The target was the LytTR family transcriptional regulator DNA-binding domain-containing protein of the Bacillus cereus group, or possibly one domain of it: MNKLQIHLNGGEKYTISMSLEQLEGVITTDEGKLKNELVRIERYIINPTHISSILEKDSSSAKFLGV

The starting binder was a nanobody (VHH): EVQLVESGGGTVQPGGSLRLSCEVSGTGIIIKSMGWDRQAPGKQRELVATIYDNGIKVYADSVKGRFAISRDKDKNTVYLEMNNLKPEDTAVYYCDVFVYDLLLGRYIVSWGQGTQVTVSS

The two are predicted to dock like this:
């Protein structure tokens, strides 16, 4: 299960269902630069330049808590 | 102005398959992404699948592995291949598109009128 948490500069937090590789492909140009235009991600419409951080939420979190 | 024409809905038994199509037309638009939403009676509209202009495909968890989105760039047509259909897939399916409208100088989300998919025995 691939979940990402996106944090925006305004303090918004969105959880989306895609891999980090997929998100990178959606928010960057073919030259690898960050898009400065609106992108629709699920129900959200986001300018990638307003993303402050991305947190992966996958099975690794479960291993951290196991034992 | 953007026009969307959906087709391919119908009634099938559980485990069945359907293929939805949506042709997108308009002048002075740049298509950024295309996709499918659905809405079951009494429920909120949910995103099903999206295909981006670079070929990246993203699916809702509920349909991953069963549905496949694709597009024909020559016809600006998006498809949804739906396999192993379940009663919970019953909904009106809407084609959607995210475009930059060159004439208006702004981004627009547009939806079609919807096509009914019914999965029942």
């Amino acid at each position: 299960m691939n979940k990402l948490q996106i944090h925006l500069n305004g303090g918004e937090k969105y959880t989306i269902s895609m891999s980090l590789e997929q998100l990178e492909g959606v928010i960057t140009t073919d030259e690898g630069k960050l898009k400065n235009e609106l992108v629709r991600i699920e129900r959200y419409i986001i300018n990638p330049t307003h993303i402050s951080s991305i947190l992966e939420k996958d099975s690794s979190s479960a291993k951290f808590l196991g034992v | 102005e953007v026009q969307l024409v959906e087709s391919g809905g119908g009634t099938v038994q559980p485990g069945g398959s359907l293929r939805l199509s949506c042709e997108v037309s308009g002048t002075g638009i740049i298509i950024k992404s295309m996709g499918w939403d659905r809405q079951a009676p009494g429920k909120q509209r949910e995103l099903v699948a999206t295909i981006y202009d670079n070929g990246i495909k993203v699916y809702a968890d509920s349909v991953k592995g069963r549905f496949a989105i694709s597009r024909d760039k020559d016809k600006n047509t998006v498809y949804l291949e739906m396999n192993n259909l379940k009663p919970e897939d019953t909904a009106v399916y809407y084609c959607d598109v995210f475009v930059y409208d060159l004439l208006l100088g702004r981004y627009i989300v547009s939806w079609g009128q919807g096509t009914q998919v019914t999965v029942s025995s």

The site spanned the target's helix residues Q22, G25 and V26, strand residues V39, R40, I41 and I45, and nearby loops. The binder's CDR2 lay against the helix, while CDR3 covered target L38 to R40. Structures and outcomes were computed rather than measured, with each change in binding reflecting how a structure prediction model rated that variant's interface.

## Mutant 1

S33->Q + F98->Y ranked better than the starting binder and became the parent sequence. In CDR1, S33 had only grazed target R40, whereas the longer glutamine rested against it. In CDR3, Y98 added a hydrogen bond to the target's L38 backbone but lost contact with target I45. A salt bridge from binder D61 to target K3 also disappeared. Either replacement could explain the gain.

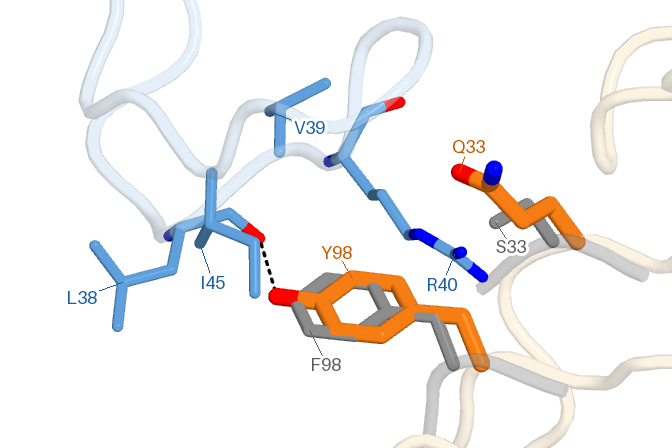
S33->Q + F98->Y beside target L38, V39, R40 and I45, with old side chains gray, new ones orange and target residues blue. Here and below, any dashes link polar atoms that lie close in one sampled model; the text goes by what most predictions agree on, which may be fewer bonds.

## Mutant 2

N54->T had a negative predicted effect and was dropped. Both residues at this CDR2 position hydrogen-bonded to the target's G25 backbone, and new polar contacts appeared elsewhere, so the contacts did not explain the decline.

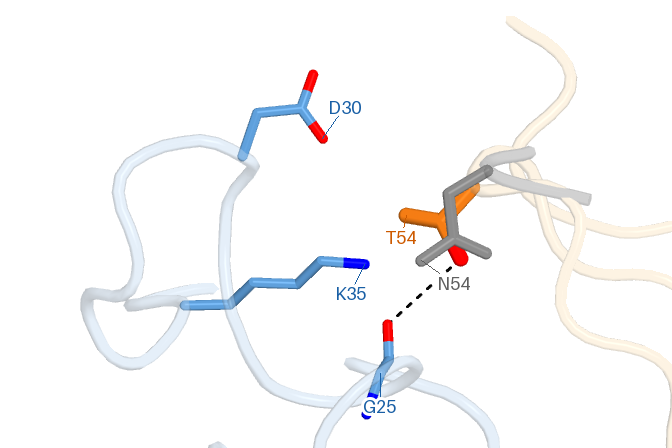
N54->T beside target G25, D30 and K35.

## Mutant 3

Y52->F ranked worse. Phenylalanine kept this CDR2 position against target V26 but lacked the hydroxyl that had bonded to the target's R40 backbone. That loss probably mattered, even though binder Q33 gained a bond to the same residue's backbone.

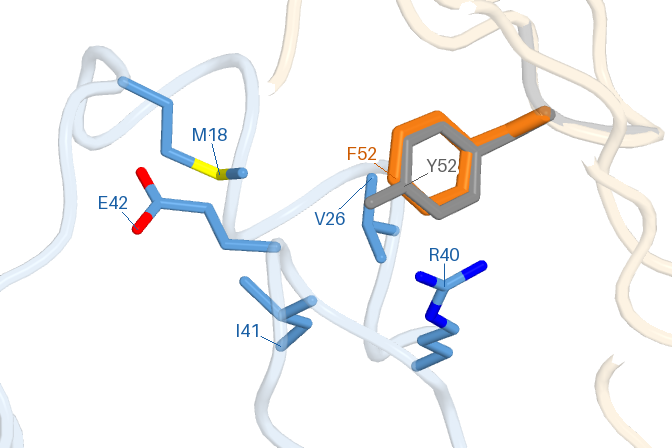
Y52->F beside target M18, V26 and R40.

## Mutant 4

Y52->I + N54->A + V58->T + Y107->N ranked far worse, and the binder could not be placed reliably. The replacements removed groups that had bonded to the target backbone at R40 and G25, and put polar residues where the binder had met target M18 and L38. Their separate effects were unresolved.

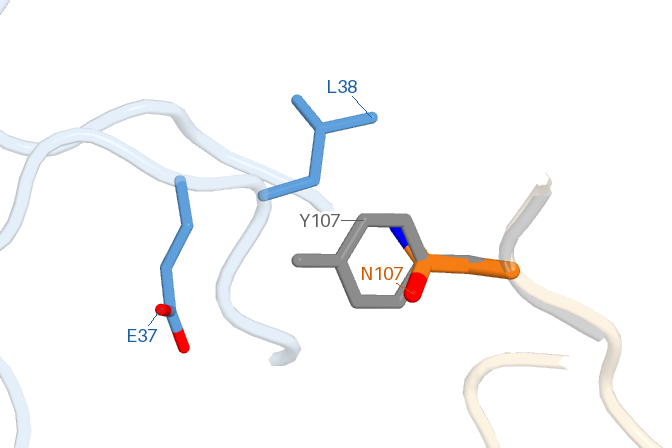
Y107->N, overlaid on the parent pose, near target E37 and L38.

## Mutant 5

The predicted effect of Y52->N was strongly negative, with no dependable placement. Asparagine can donate hydrogen bonds, but was probably too short and polar to cover target V26 while reaching the target's R40 backbone.

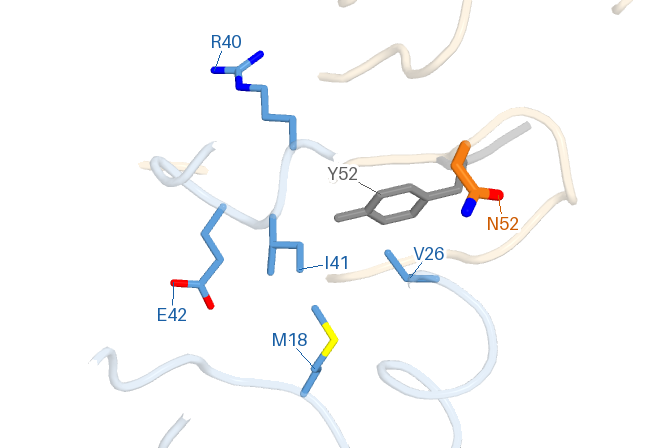
Y52->N, overlaid on the parent pose, near target M18, V26 and R40.

## Mutant 6

Y52->Q also ranked far worse, leaving the binding geometry uncertain. A longer amide did not substitute for tyrosine, which suggested that the ring's broad surface against target V26 mattered alongside hydrogen bonding.

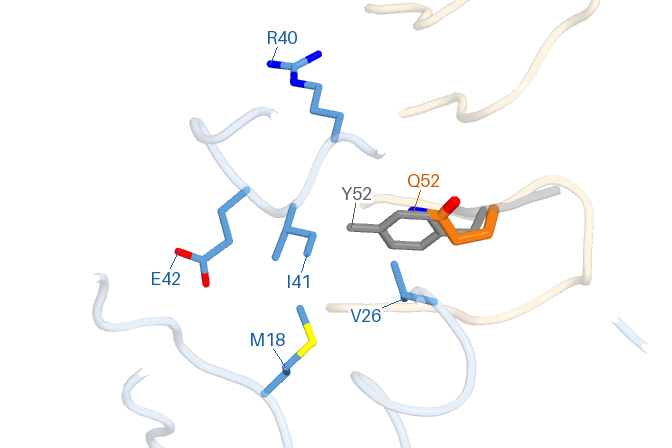
Y52->Q beside target M18, V26 and R40.

## Mutant 7

Y52->W ranked better and was carried forward. Tryptophan, whose ring NH is a donor, preserved the bond to the target's R40 backbone and extended the packing from target V26 to M18 and I41. Binder Q33 gained hydrogen bonds to target R40, and binder Y98 reached target I45. A preference for a large aromatic ring bearing a donor would explain the series at position 52.

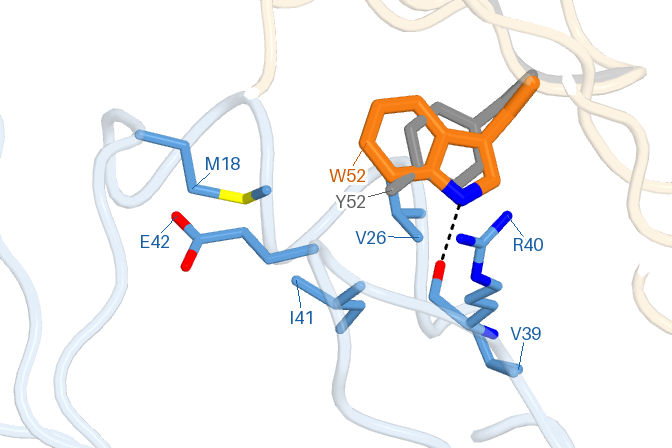
Y52->W beside target M18, V26, R40 and I41.

## Mutant 8

W52->S + K57->N + Y98->I + Y107->E ranked far below the new parent sequence, and no credible complex emerged. Aromatic rings that had covered target M18, V26 and L38 were removed together. Lost packing was a likely cause, and the new glutamate may also have repelled target E37.

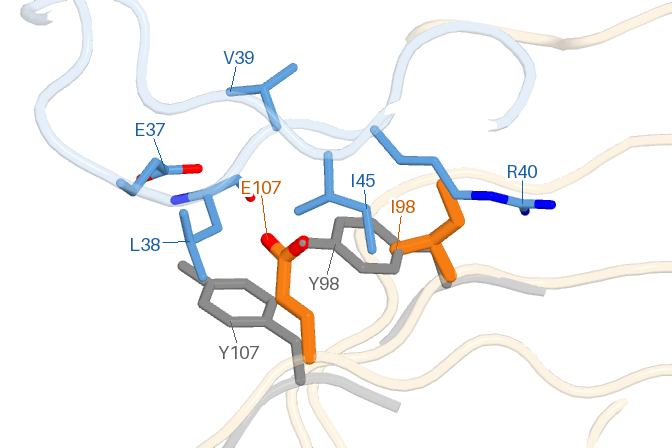
Y98->I + Y107->E, overlaid on the parent pose, near target E37, L38, R40 and I45.

## Mutant 9

For K32->R + Q33->N + D53->N + V109->T, the predicted effect was strongly negative. In the parent sequence, K32 had paired with target E37, while Q33 and V109 had contacted target R40. These conservative replacements altered reach or polarity, but without a trustworthy structure none could be singled out.

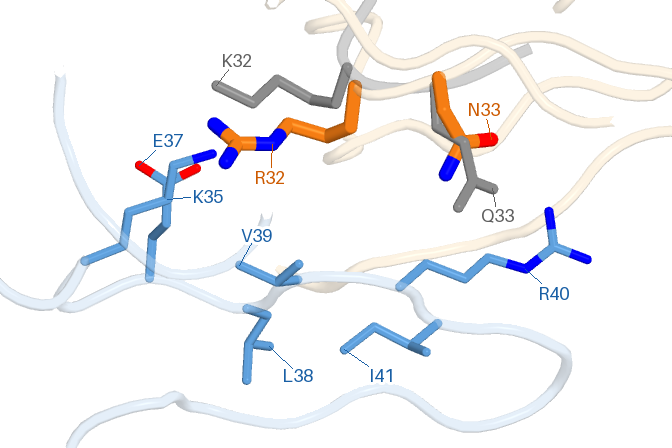
K32->R + Q33->N, overlaid on the parent pose, near target K35, E37 and R40.

## Mutant 10

V58->P ranked far worse and left the binder without a clear position. This CDR2 valine had rested against target M18 and Q22. Proline restricts the backbone and lacks an amide hydrogen, so it may have distorted the segment where neighbouring K57 bonded to target Q22.

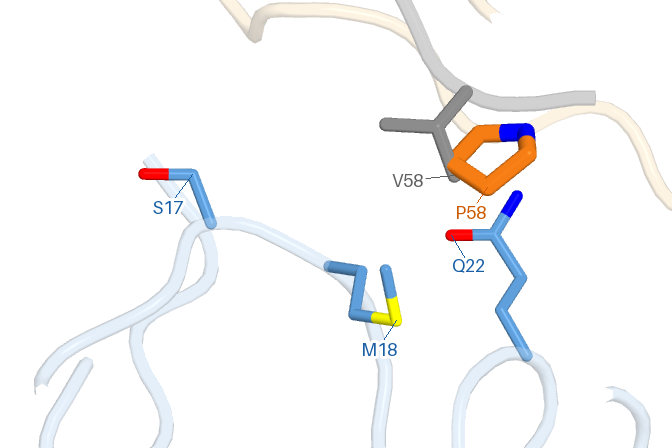
V58->P beside target S17, M18 and Q22.

## Mutant 11

N54->T + I56->V + K57->I + V99->I had a positive predicted effect and became the parent sequence. The CDR2 contacts persisted: T54 bonded to the target's G25 backbone, V56 lay on the target helix, and I57 bonded to target Q22 through its own backbone. Position 99 in CDR3 had no consistent target contact before or after.

Elsewhere, binder D53 and D96 gained salt bridges to target K35 and R43, respectively, while W52 lost contact with target I41. The benefit may therefore have been indirect. N54->T had ranked worse alone in an earlier background, so its contribution here was unclear.

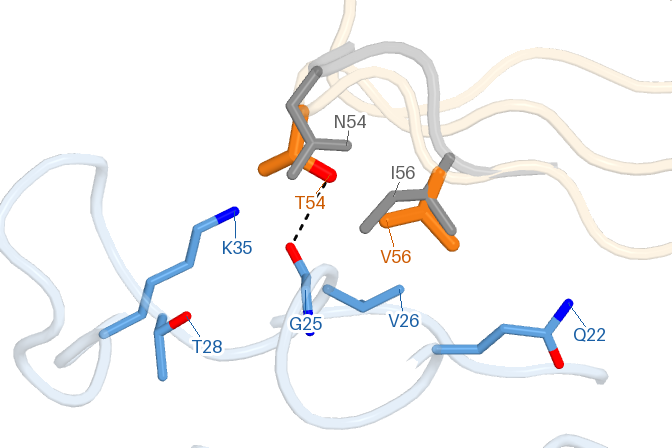
N54->T + I56->V beside target Q22, G25, V26 and K35.

## Mutant 12

V56->L + I57->V + D96->N + V97->P ranked far worse, with no reliable arrangement of the chains. Asparagine removed the charge through which CDR3 residue D96 had paired with target R40 and R43, and the adjacent proline may have strained the backbone. The CDR2 replacements could also have contributed.

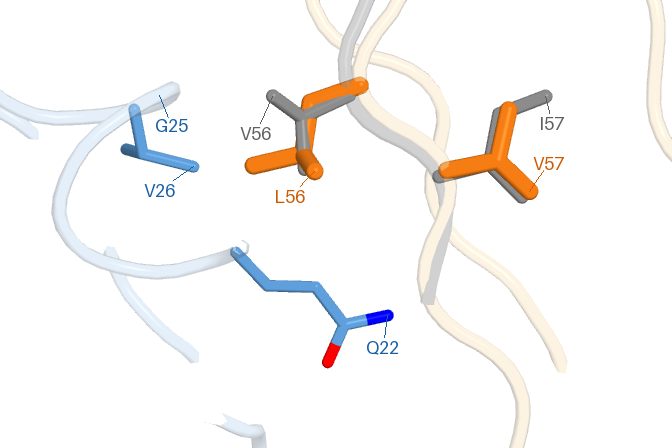
V56->L + I57->V, overlaid on the parent pose, near target Q22, G25 and V26.

## Mutant 13

With T54->S + V58->I + Y98->H + Y107->K, the ranking fell sharply and the interface became uncertain. Both tyrosines had lain against target L38, and a smaller polar ring and a charged chain probably suited that hydrophobic residue less well. Neither replacement was tested alone.

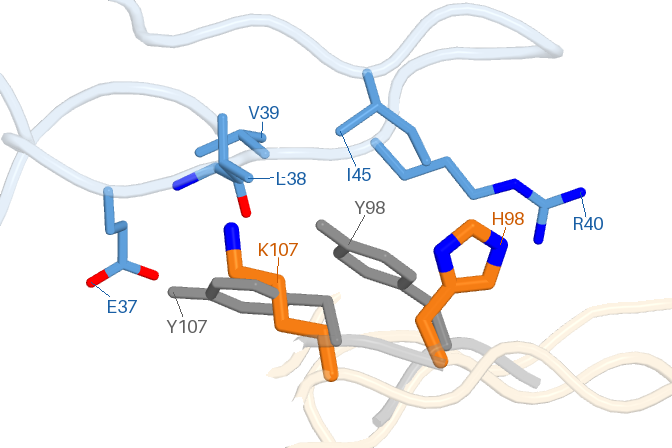
Y98->H + Y107->K, overlaid on the parent pose, near target L38, V39, R40 and I45.

## Mutant 14

W52->R + D53->E had a large negative predicted effect and yielded no convincing placement. Arginine brought a charge to where tryptophan had covered the nonpolar target residues M18 and V26. Glutamate lengthened an acid that had paired with target K35 but also sat near target E37. Either change could have been unfavourable.

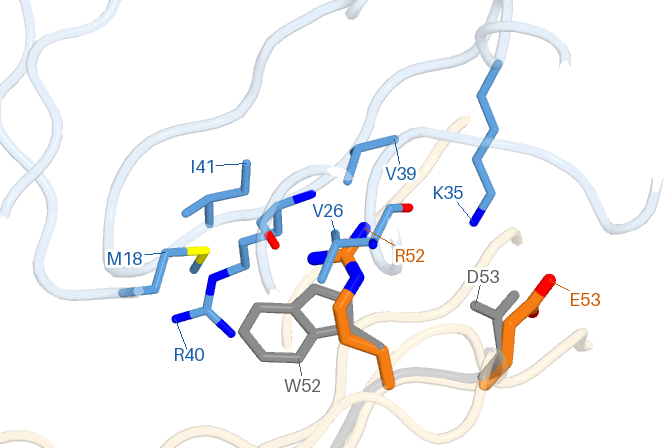
W52->R + D53->E, overlaid on the parent pose, near target M18, V26, K35 and R40.

## Mutant 15

Q33->S + T54->N + V56->I + I99->V ranked far worse, although each replacement restored a starting residue. No dependable structure resulted. Serine was probably too short to keep Q33's bonds to target R40, but the known contacts did not fully explain so large a drop.

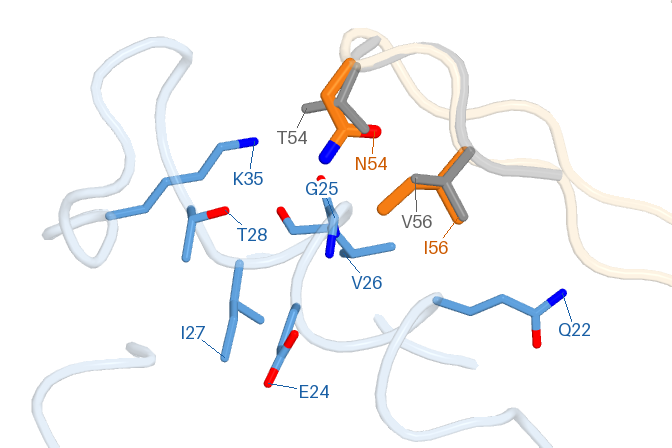
T54->N + V56->I, overlaid on the parent pose, near target Q22, G25, V26 and K35.

## Mutant 16

The predicted effect of D53->Y + D96->S + Y98->V + Y107->F was strongly negative, and the complex was poorly defined. The binder lost acids that had paired with target K35, R40 and R43, together with the Y98 ring and hydroxyl. Weaker charge pairing and reduced packing were both plausible causes.

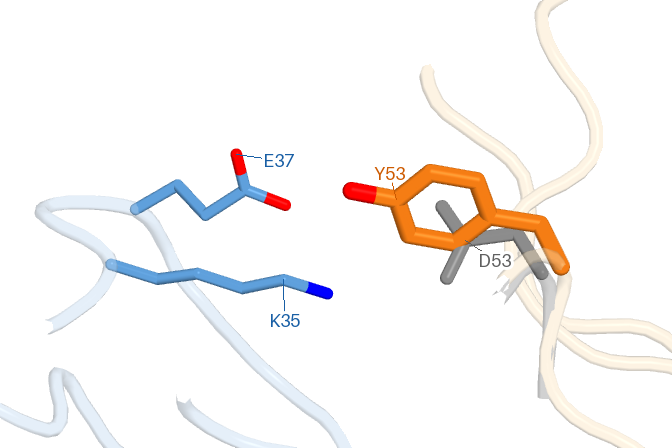
D53->Y, overlaid on the parent pose, near target K35 and E37.

## Mutant 17

V56->D ranked far worse, with no settled binding position. Valine had fitted against target Q22, G25 and V26. Burying a carboxylate on this uncharged stretch of helix would probably cost its hydration without supplying a positive partner.

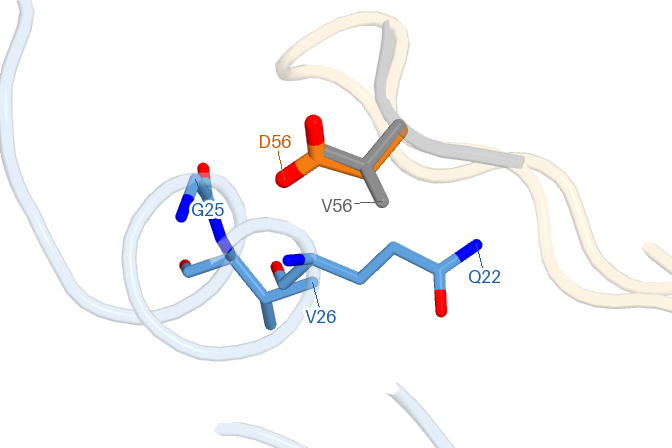
V56->D, overlaid on the parent pose, near target Q22, G25 and V26.

## Mutant 18

V56->T + I57->R + Y98->L + V109->L ranked far below the parent sequence, and its contacts could not be assigned. Threonine added polarity against the target helix, while L98 could not reproduce tyrosine's bond to the target's L38 backbone. Both may have contributed, as may the other replacements.

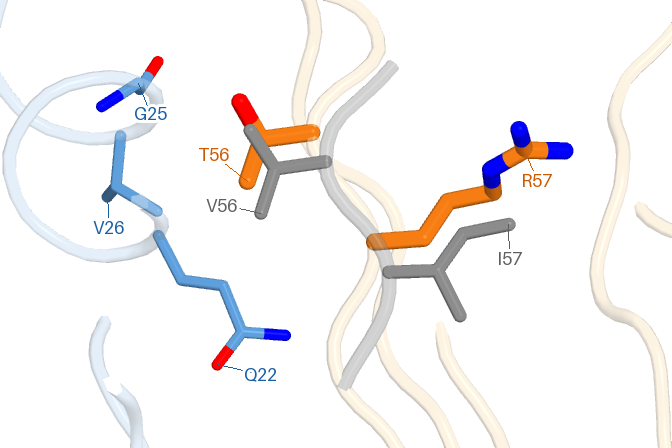
V56->T + I57->R beside target Q22, G25 and V26.

## Final design and target preferences

Mutant 11 was the best design overall: EVQLVESGGGTVQPGGSLRLSCEVSGTGIIIKQMGWDRQAPGKQRELVATIWDTGVIVYADSVKGRFAISRDKDKNTVYLEMNNLKPEDTAVYYCDVYIYDLLLGRYIVSWGQGTQVTVSS

It carried S33->Q + Y52->W + N54->T + I56->V + K57->I + F98->Y + V99->I and ranked far better than the starting binder. Its interface was predicted with moderate confidence.

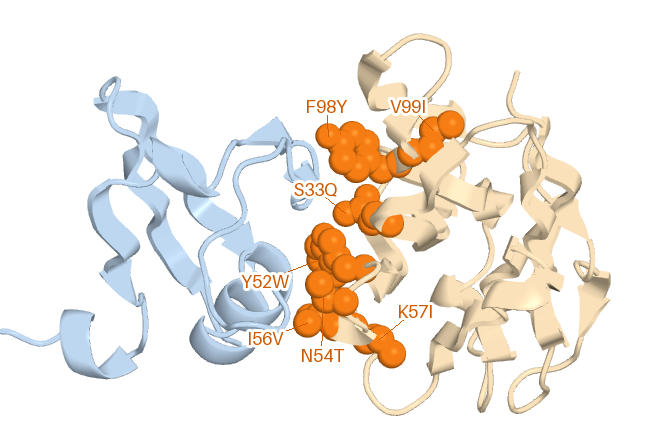
The final complex, with the target pale blue, the binder pale orange and side chains that differ from the start as orange spheres.

The predictions most clearly favoured a large aromatic hydrogen-bond donor at binder position 52, best supplied by tryptophan, to cover target M18 and V26 and engage the target's R40 backbone. Nearby, they favoured compact nonpolar residues at 56 and 58, facing the target helix and M18.

Other preferences rested on combined replacements and modelled contacts, and were less certain. The favoured binder surrounded target R40 with glutamine at 33, aspartate at 96, tyrosine at 98 and valine at 109, while Y107 covered target L38. Complementary charges completed the interface: binder K32 with target E37, binder D53 with target K35, and binder D37 and D96 with target R43.

The predictions disfavoured losing the ring or donor at 52, aspartate at 56 and proline at 58. They also argued against combinations that removed the charge at 96 or the tyrosines at 98 and 107.